Recognition of a bacterial FeS cluster biogenesis protein by a nanobody

An aspartate in a loop of the target, a bacterial FeS cluster biogenesis domain-containing protein, offered its charge to a nanobody. Around it lay a site of strands, loops and helical residues.

Target sequence: MQVDNLIQVSAAARQELLRLGGAELRSAGFLRLVVVPGGCTGLTYEMGIDSVQTPFDRLLYKDEELHVVTDGSSFRYLKGLSIDYSADLVKAGFRFLNPNAAASCGCGSSFSAQEEAAG

Starting nanobody: QVQLVESGGGLVQAGGSLRLSCAASGSLSKFRYVGWYRQAPGKQREVVATSTVGLPDEYADSVKGRFTISRDNDKNTVDLQMNNLKPEDTADYYCRASRITYFGRFESYWGQGTQVTVSS

Residues are numbered sequentially along each chain, without an antibody numbering scheme. All structures and effects described here were computed, and none was confirmed by experiment.

The aspartate, Asp71, met the binder's CDR1. CDR2 and the framework covered the target loop from Val52 to Phe56, while CDR3 lay over the strands. Each variant was made from, and compared with, the incumbent, meaning the leading design at the time.

The first variant carried Y33K in CDR1. The binder's Tyr33 had rested against the target's Arg32 and Asp71, hydrogen bonding to the latter. The variant was predicted to bind far more weakly, and it could not be placed reliably on the target. Lysine could in principle pair with aspartate, but it lacks a flat ring and may have been repelled by the arginine.

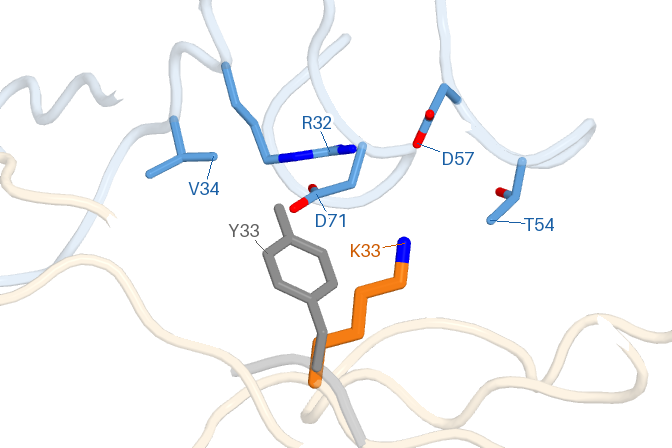
Y33K overlaid on the incumbent's pose near the target's Arg32 and Asp71, with the old side chain gray, the new one orange and target residues blue. Only one of the repeated predictions is pictured each time, with dashes for its possible hydrogen bonds; the discussion ignores those that don't recur across predictions.

R32A shortened the neighboring CDR1 residue. The binder's own Arg32 had touched the target's Val34, formed a salt bridge with Asp71 and hydrogen bonded to Ser74. Predicted binding became much weaker, with no dependable binding geometry. A methyl group has neither the reach nor the charge for those polar interactions, which probably explains the loss.

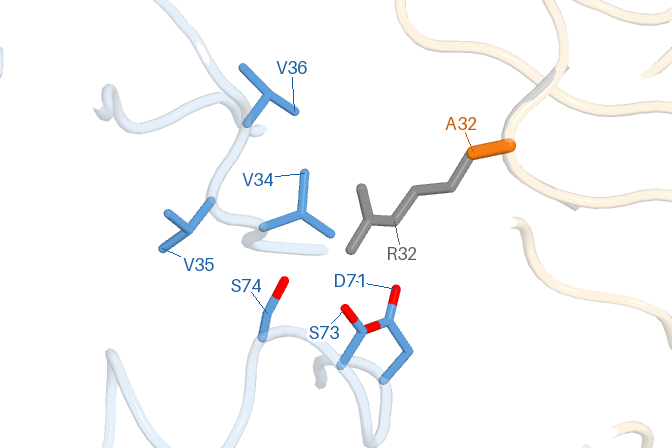
R32A overlaid on the incumbent's pose near the target's Val34, Asp71 and Ser74.

Y33F, L55F, R96Y and F106W came together. Besides removing the hydroxyl of Tyr33, they replaced CDR2's Leu55, which lay on the target's Gly72 and Ser73, and CDR3's Arg96 and Phe106. Arg96 had paired with the target's Asp50 and touched Val52, while Phe106 had covered its Arg32, Gly48 and Asp50. This variant was predicted to bind far more weakly. Its placement was uncertain, and no single mutation could be blamed.

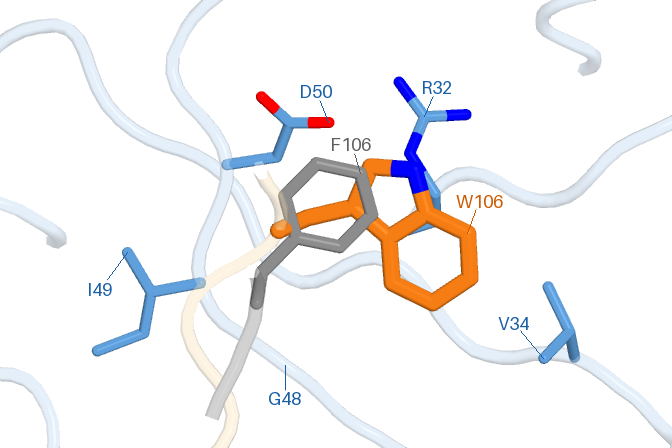
F106W beside the target's Arg32, Val34, Gly48, Ile49 and Asp50.

Y59Q altered a CDR2 tyrosine that only grazed the target's Phe56. Predicted binding stayed about the same, so the starting design remained the incumbent. Glutamine grazed Phe56 too, and elsewhere the binder's Phe106 lost contact with the target's Gly48. The ring at this peripheral position apparently contributed little.

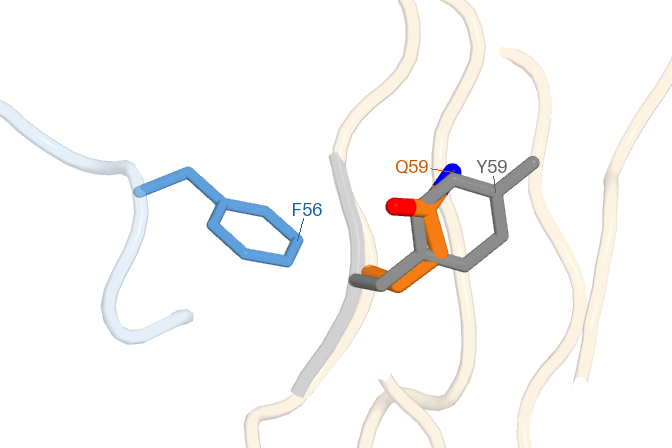
Y59Q beside the target's Phe56.

T101S removed a methyl group from a CDR3 threonine that had brushed the target's Glu46. The variant was predicted to bind far more tightly and became the incumbent. Serine made no steady target contact itself, but the binder's Gly104 and Phe106 gained main-chain hydrogen bonds with the backbone of the target's Ile49, while Arg96 lost its salt bridge to Asp50. Removing the branch may have let CDR3 settle along the target strand, so that the benefit appeared several residues away.

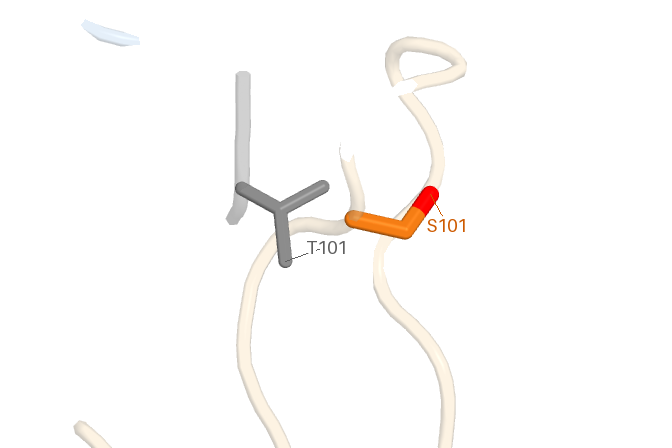
T101S, with no target residue close enough to be drawn.

Y33I put a branched aliphatic side chain in place of the tyrosine that contacted the target's Arg32 and Asp71. Much weaker binding was predicted, and the complex had no trustworthy arrangement. Hydrophobic bulk alone seemed insufficient, since isoleucine offers neither an aromatic face nor a hydrogen bond donor.

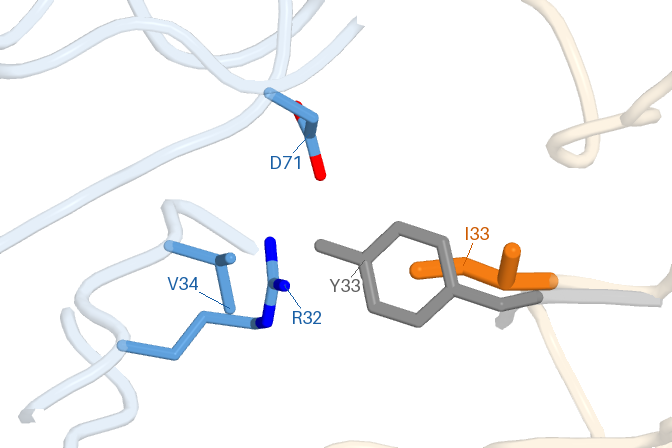
Y33I overlaid on the incumbent's pose near the target's Arg32, Val34 and Asp71.

The next variant combined R32E, L55E, R96G and R105K. In the incumbent, the binder's Arg32 held its earlier partners and also hydrogen bonded to the backbone of the target's Val35. Leu55 lay on the target's Gly72 and Ser73, Arg96 on Val52, and CDR3's Arg105 touched Ile49 and formed a salt bridge with Glu24. The combination was predicted to bind far more weakly and could not be positioned with confidence. Placing glutamate opposite Asp71 was one plausible cause, though it was not tested alone.

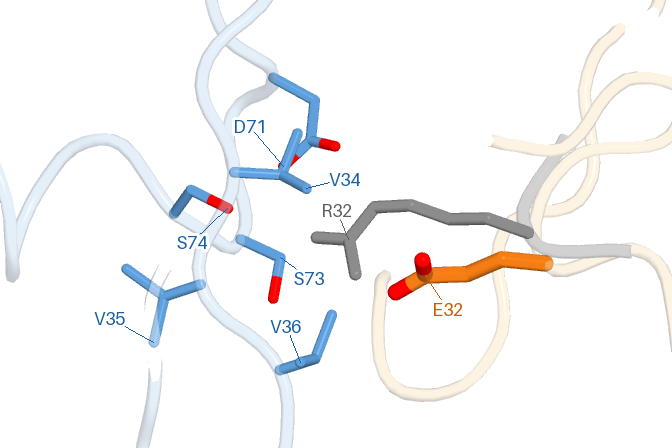
R32E overlaid on the incumbent's pose near the target's Val35, Asp71 and Ser74.

T50I enlarged a CDR2 threonine that sat against the target's Phe56. The prediction was for weaker binding. Isoleucine reached the target's Thr54 as well as Phe56, but the binder's framework Tyr37 lost its own contact with Thr54. The larger nonpolar group may have crowded the loop, displacing a contact as it added one.

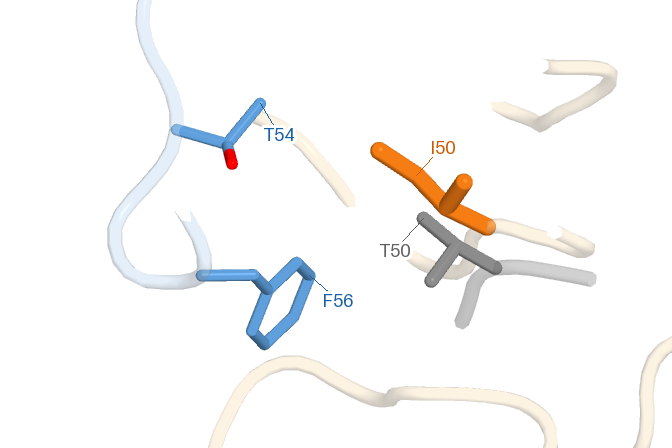
T50I beside the target's Thr54 and Phe56.

R32Y exchanged the binder arginine that engaged the target's Val34, Val35, Asp71 and Ser74 for an aromatic residue. It was predicted to bind much more weakly, and no reliable complex emerged. Tyrosine is large and can donate a hydrogen bond, but its neutral hydroxyl was probably a poor substitute for a charged guanidinium group.

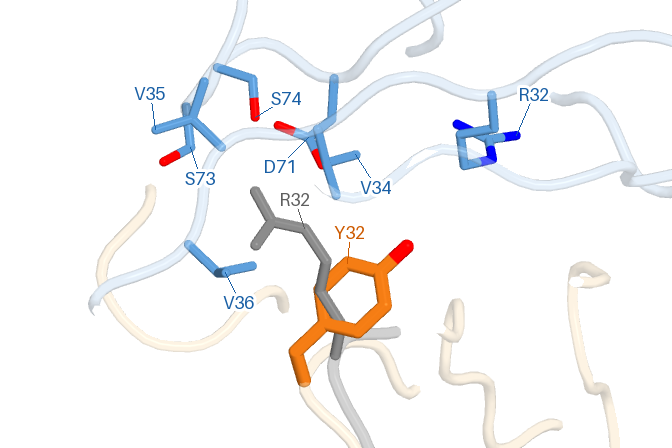
R32Y overlaid on the incumbent's pose near the target's Val34, Val35, Asp71 and Ser74.

Y59F took the hydroxyl from the binder tyrosine at the edge of the target's Phe56. The variant was predicted to bind about as tightly as the incumbent and was not retained. Phenylalanine made the same glancing contact, suggesting, as glutamine had, that this position demanded little.

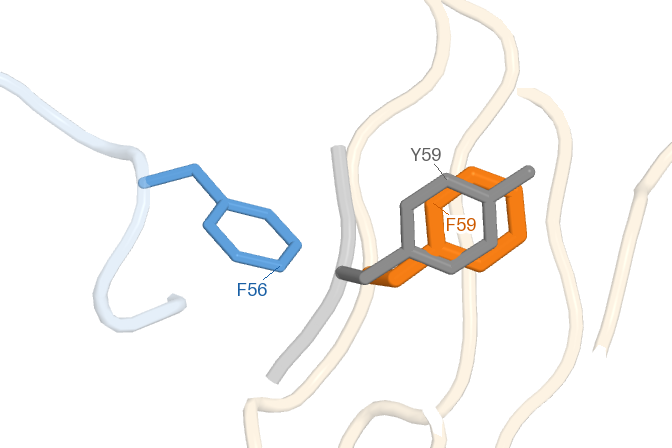
Y59F beside the target's Phe56.

R32K, L55F, E58V and G104S were introduced as a group. They replaced the binder arginine paired with the target's Asp71, the leucine on Gly72 and Ser73, a CDR2 glutamate against Phe56, and the glycine bonded to the Ile49 backbone. Far weaker binding was predicted, with the nanobody's position unresolved. Lysine preserves charge without arginine's spread of hydrogen bond donors, but the accompanying mutations could also have been responsible.

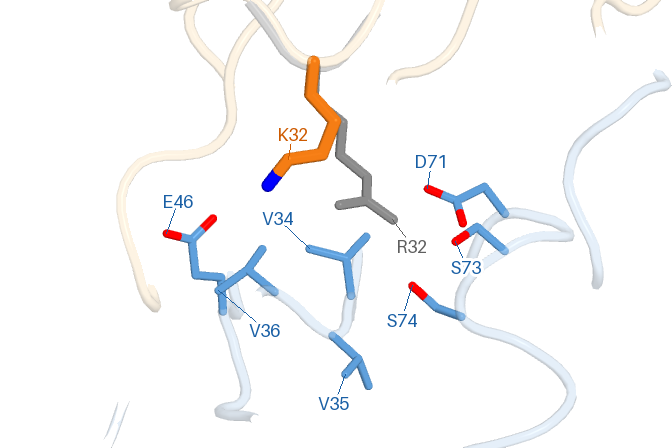
R32K overlaid on the incumbent's pose near the target's Val35, Asp71 and Ser74.

Y33D placed an acid where the binder's tyrosine had met the target's Arg32 and Asp71. This variant was predicted to bind far more weakly and lacked a credible binding mode. Any attraction to the arginine may have been outweighed by repulsion from Asp71. Like lysine and isoleucine, aspartate also gave up the combination of ring and hydroxyl.

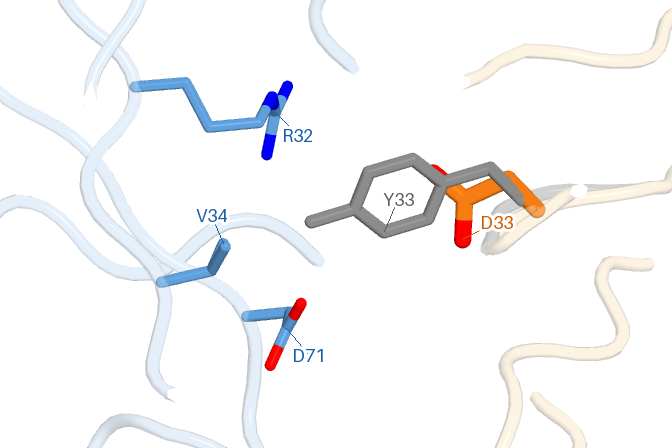
Y33D overlaid on the incumbent's pose near the target's Arg32, Val34 and Asp71.

F106W was then made alone. The binder's Phe106 covered the target's Arg32, Gly48 and Asp50, and its backbone bonded to Ile49. Predicted to bind more tightly, this variant took over as the incumbent. Tryptophan kept those interactions, spread onto the target's Val34 and Ile49, and added a hydrogen bond to the backbone of its Arg32. The broader ring and its NH donor apparently suited this patch. The earlier loss in a variant containing F106W therefore probably arose from its companions or from the CDR3 context before T101S.

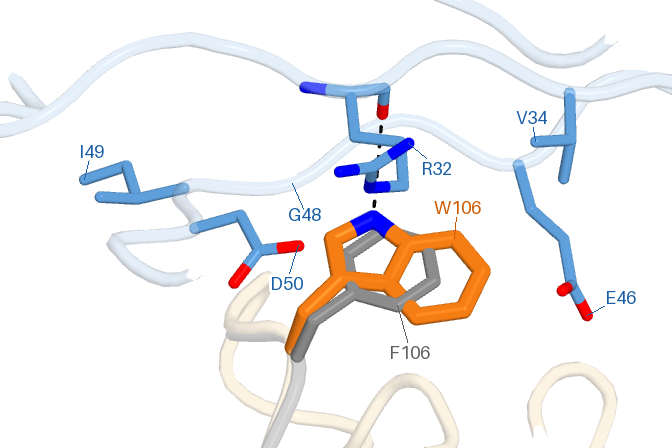
F106W against the target's Arg32, Val34, Gly48, Ile49 and Asp50.

Another variant joined Y33R, E58V, R96K and I100L. The binder's Tyr33 had contacted the target's Arg32 and Asp71, Glu58 its Phe56, Arg96 its Val52, and CDR3's Ile100 its Glu46 and Met47. Binding was predicted to be much weaker, and the orientation was indeterminate. Given the single substitutions at Tyr33, its removal was the leading suspect, and little could be inferred about the rest.

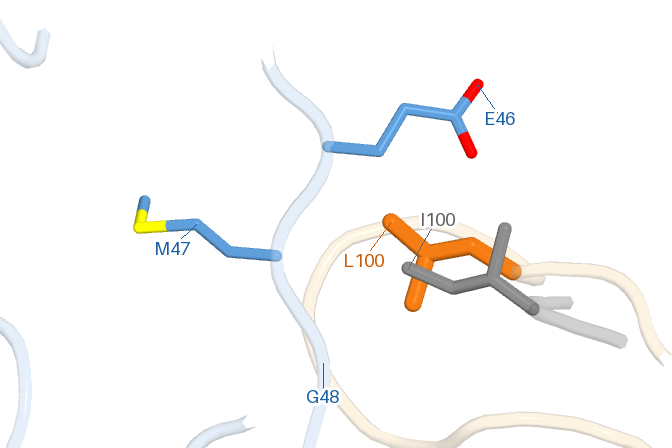
I100L beside the target's Glu46, Met47 and Gly48.

R32G removed the whole binder side chain that reached the target's Val34, Val35, Asp71 and Ser74. The variant was predicted to bind far more weakly, without a settled placement. As with alanine and tyrosine, the likely cause was loss of the charged hydrogen bond network, and glycine may also have loosened CDR1.

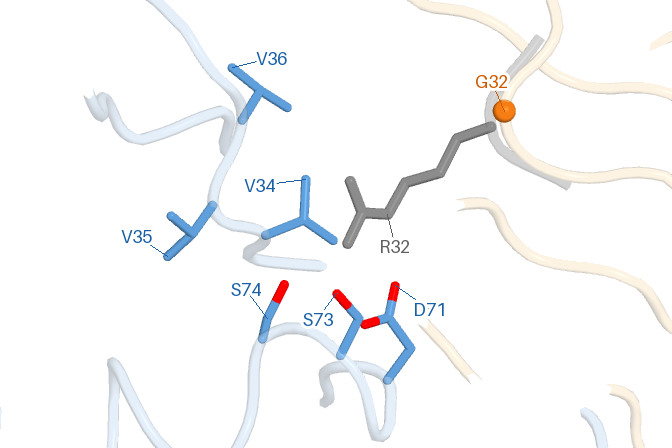
R32G overlaid on the incumbent's pose near the target's Val34, Asp71 and Ser74.

R96S, I100V, R105G and S108D all fell in CDR3. Arg96 had leaned on the target's Val52, Ile100 on Glu46 and Met47, and Arg105 had paired with Glu24, while Ser108 skimmed Val52. Together they gave much weaker predicted binding and no convincing complex. The set shortened contacting side chains and made the loop more negative near the target's Glu24, Glu46 and Asp50, and either effect could have mattered.

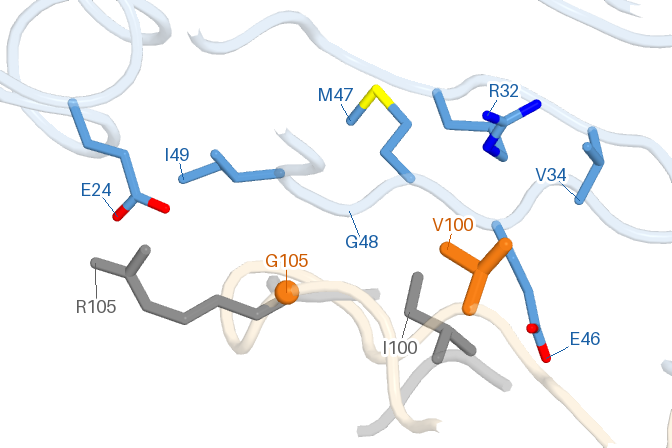
I100V and R105G near the target's Glu24, Glu46, Met47 and Ile49.

T50N substituted an amide for the binder threonine against the target's Phe56. Predicted binding was essentially unchanged, and the incumbent stood. Asparagine preserved the Phe56 contact. Set beside isoleucine, it suggested that a compact polar residue fitted here better than added nonpolar bulk.

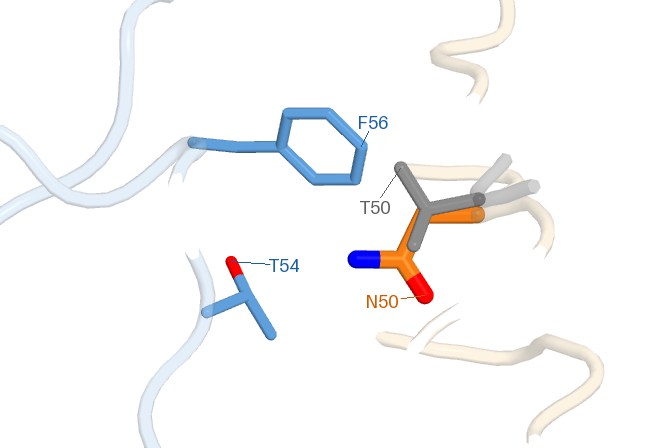
T50N beside the target's Thr54 and Phe56.

D57G, I100L, Y102G and G104F were made together. The binder's Asp57 in CDR2 and Tyr102 in CDR3 had no lasting target contacts, Ile100 lay against the target's Glu46 and Met47, and Gly104 bonded to Ile49 through its backbone. The variant was predicted to bind more tightly and replaced the incumbent. The new glycines made no steady contacts, and Leu100 kept the isoleucine's partners. Phe104 retained the backbone bond while nestling among the target's helical Leu17 and Leu20 and strand residues Leu31, Met47, Gly48 and Ile49. Filling this hydrophobic patch was the most likely source of the gain, although no variant isolated it.

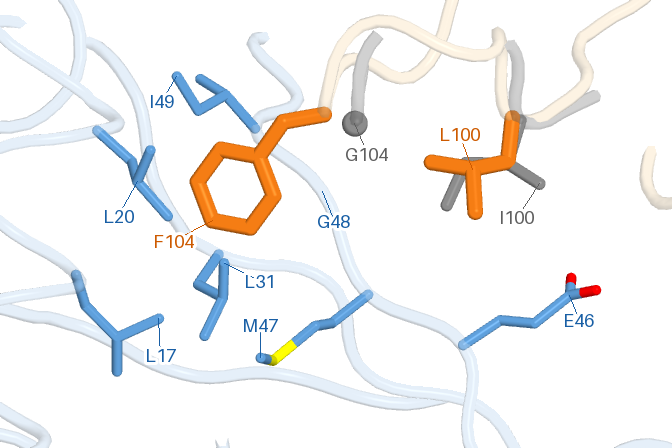
G104F and I100L near the target's Leu17, Leu20, Leu31, Glu46, Met47 and Ile49.

That variant was the best overall, carrying D57G, I100L, T101S, Y102G, G104F and F106W. It was predicted to bind far more tightly than the starting nanobody, through a confidently modelled interface.

Final nanobody: QVQLVESGGGLVQAGGSLRLSCAASGSLSKFRYVGWYRQAPGKQREVVATSTVGLPGEYADSVKGRFTISRDNDKNTVDLQMNNLKPEDTADYYCRASRLSGFFRWESYWGQGTQVTVSS

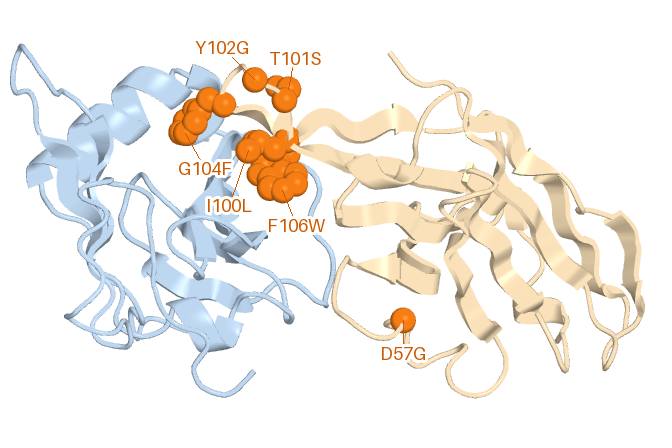
The final complex, with the target pale blue, the binder pale orange and side chains that differ from the start shown as orange spheres.

Against this target, the predictions favored arginine at binder position 32 and tyrosine at 33, both directed at the target's Asp71. Every variant that replaced either was predicted to bind far more weakly. In CDR3 they favored serine over threonine at 101, backbone pairing of 104 and 106 with the target's Ile49, and tryptophan at 106 across the strands. Phenylalanine at 104, facing the target's leucine-rich patch, was favored as part of a group.

The best design also kept an aliphatic residue at 100 against the target's Met47, Arg105 opposite Glu24, Arg96 on Val52 and Leu55 on Gly72 and Ser73, though none was tested singly. Near the target's Phe56, binder position 50 accepted threonine or asparagine, and 59 was permissive. The predictions argued against extra hydrophobic bulk at 50 and, above all, against disturbing the CDR1 pair at the aspartate.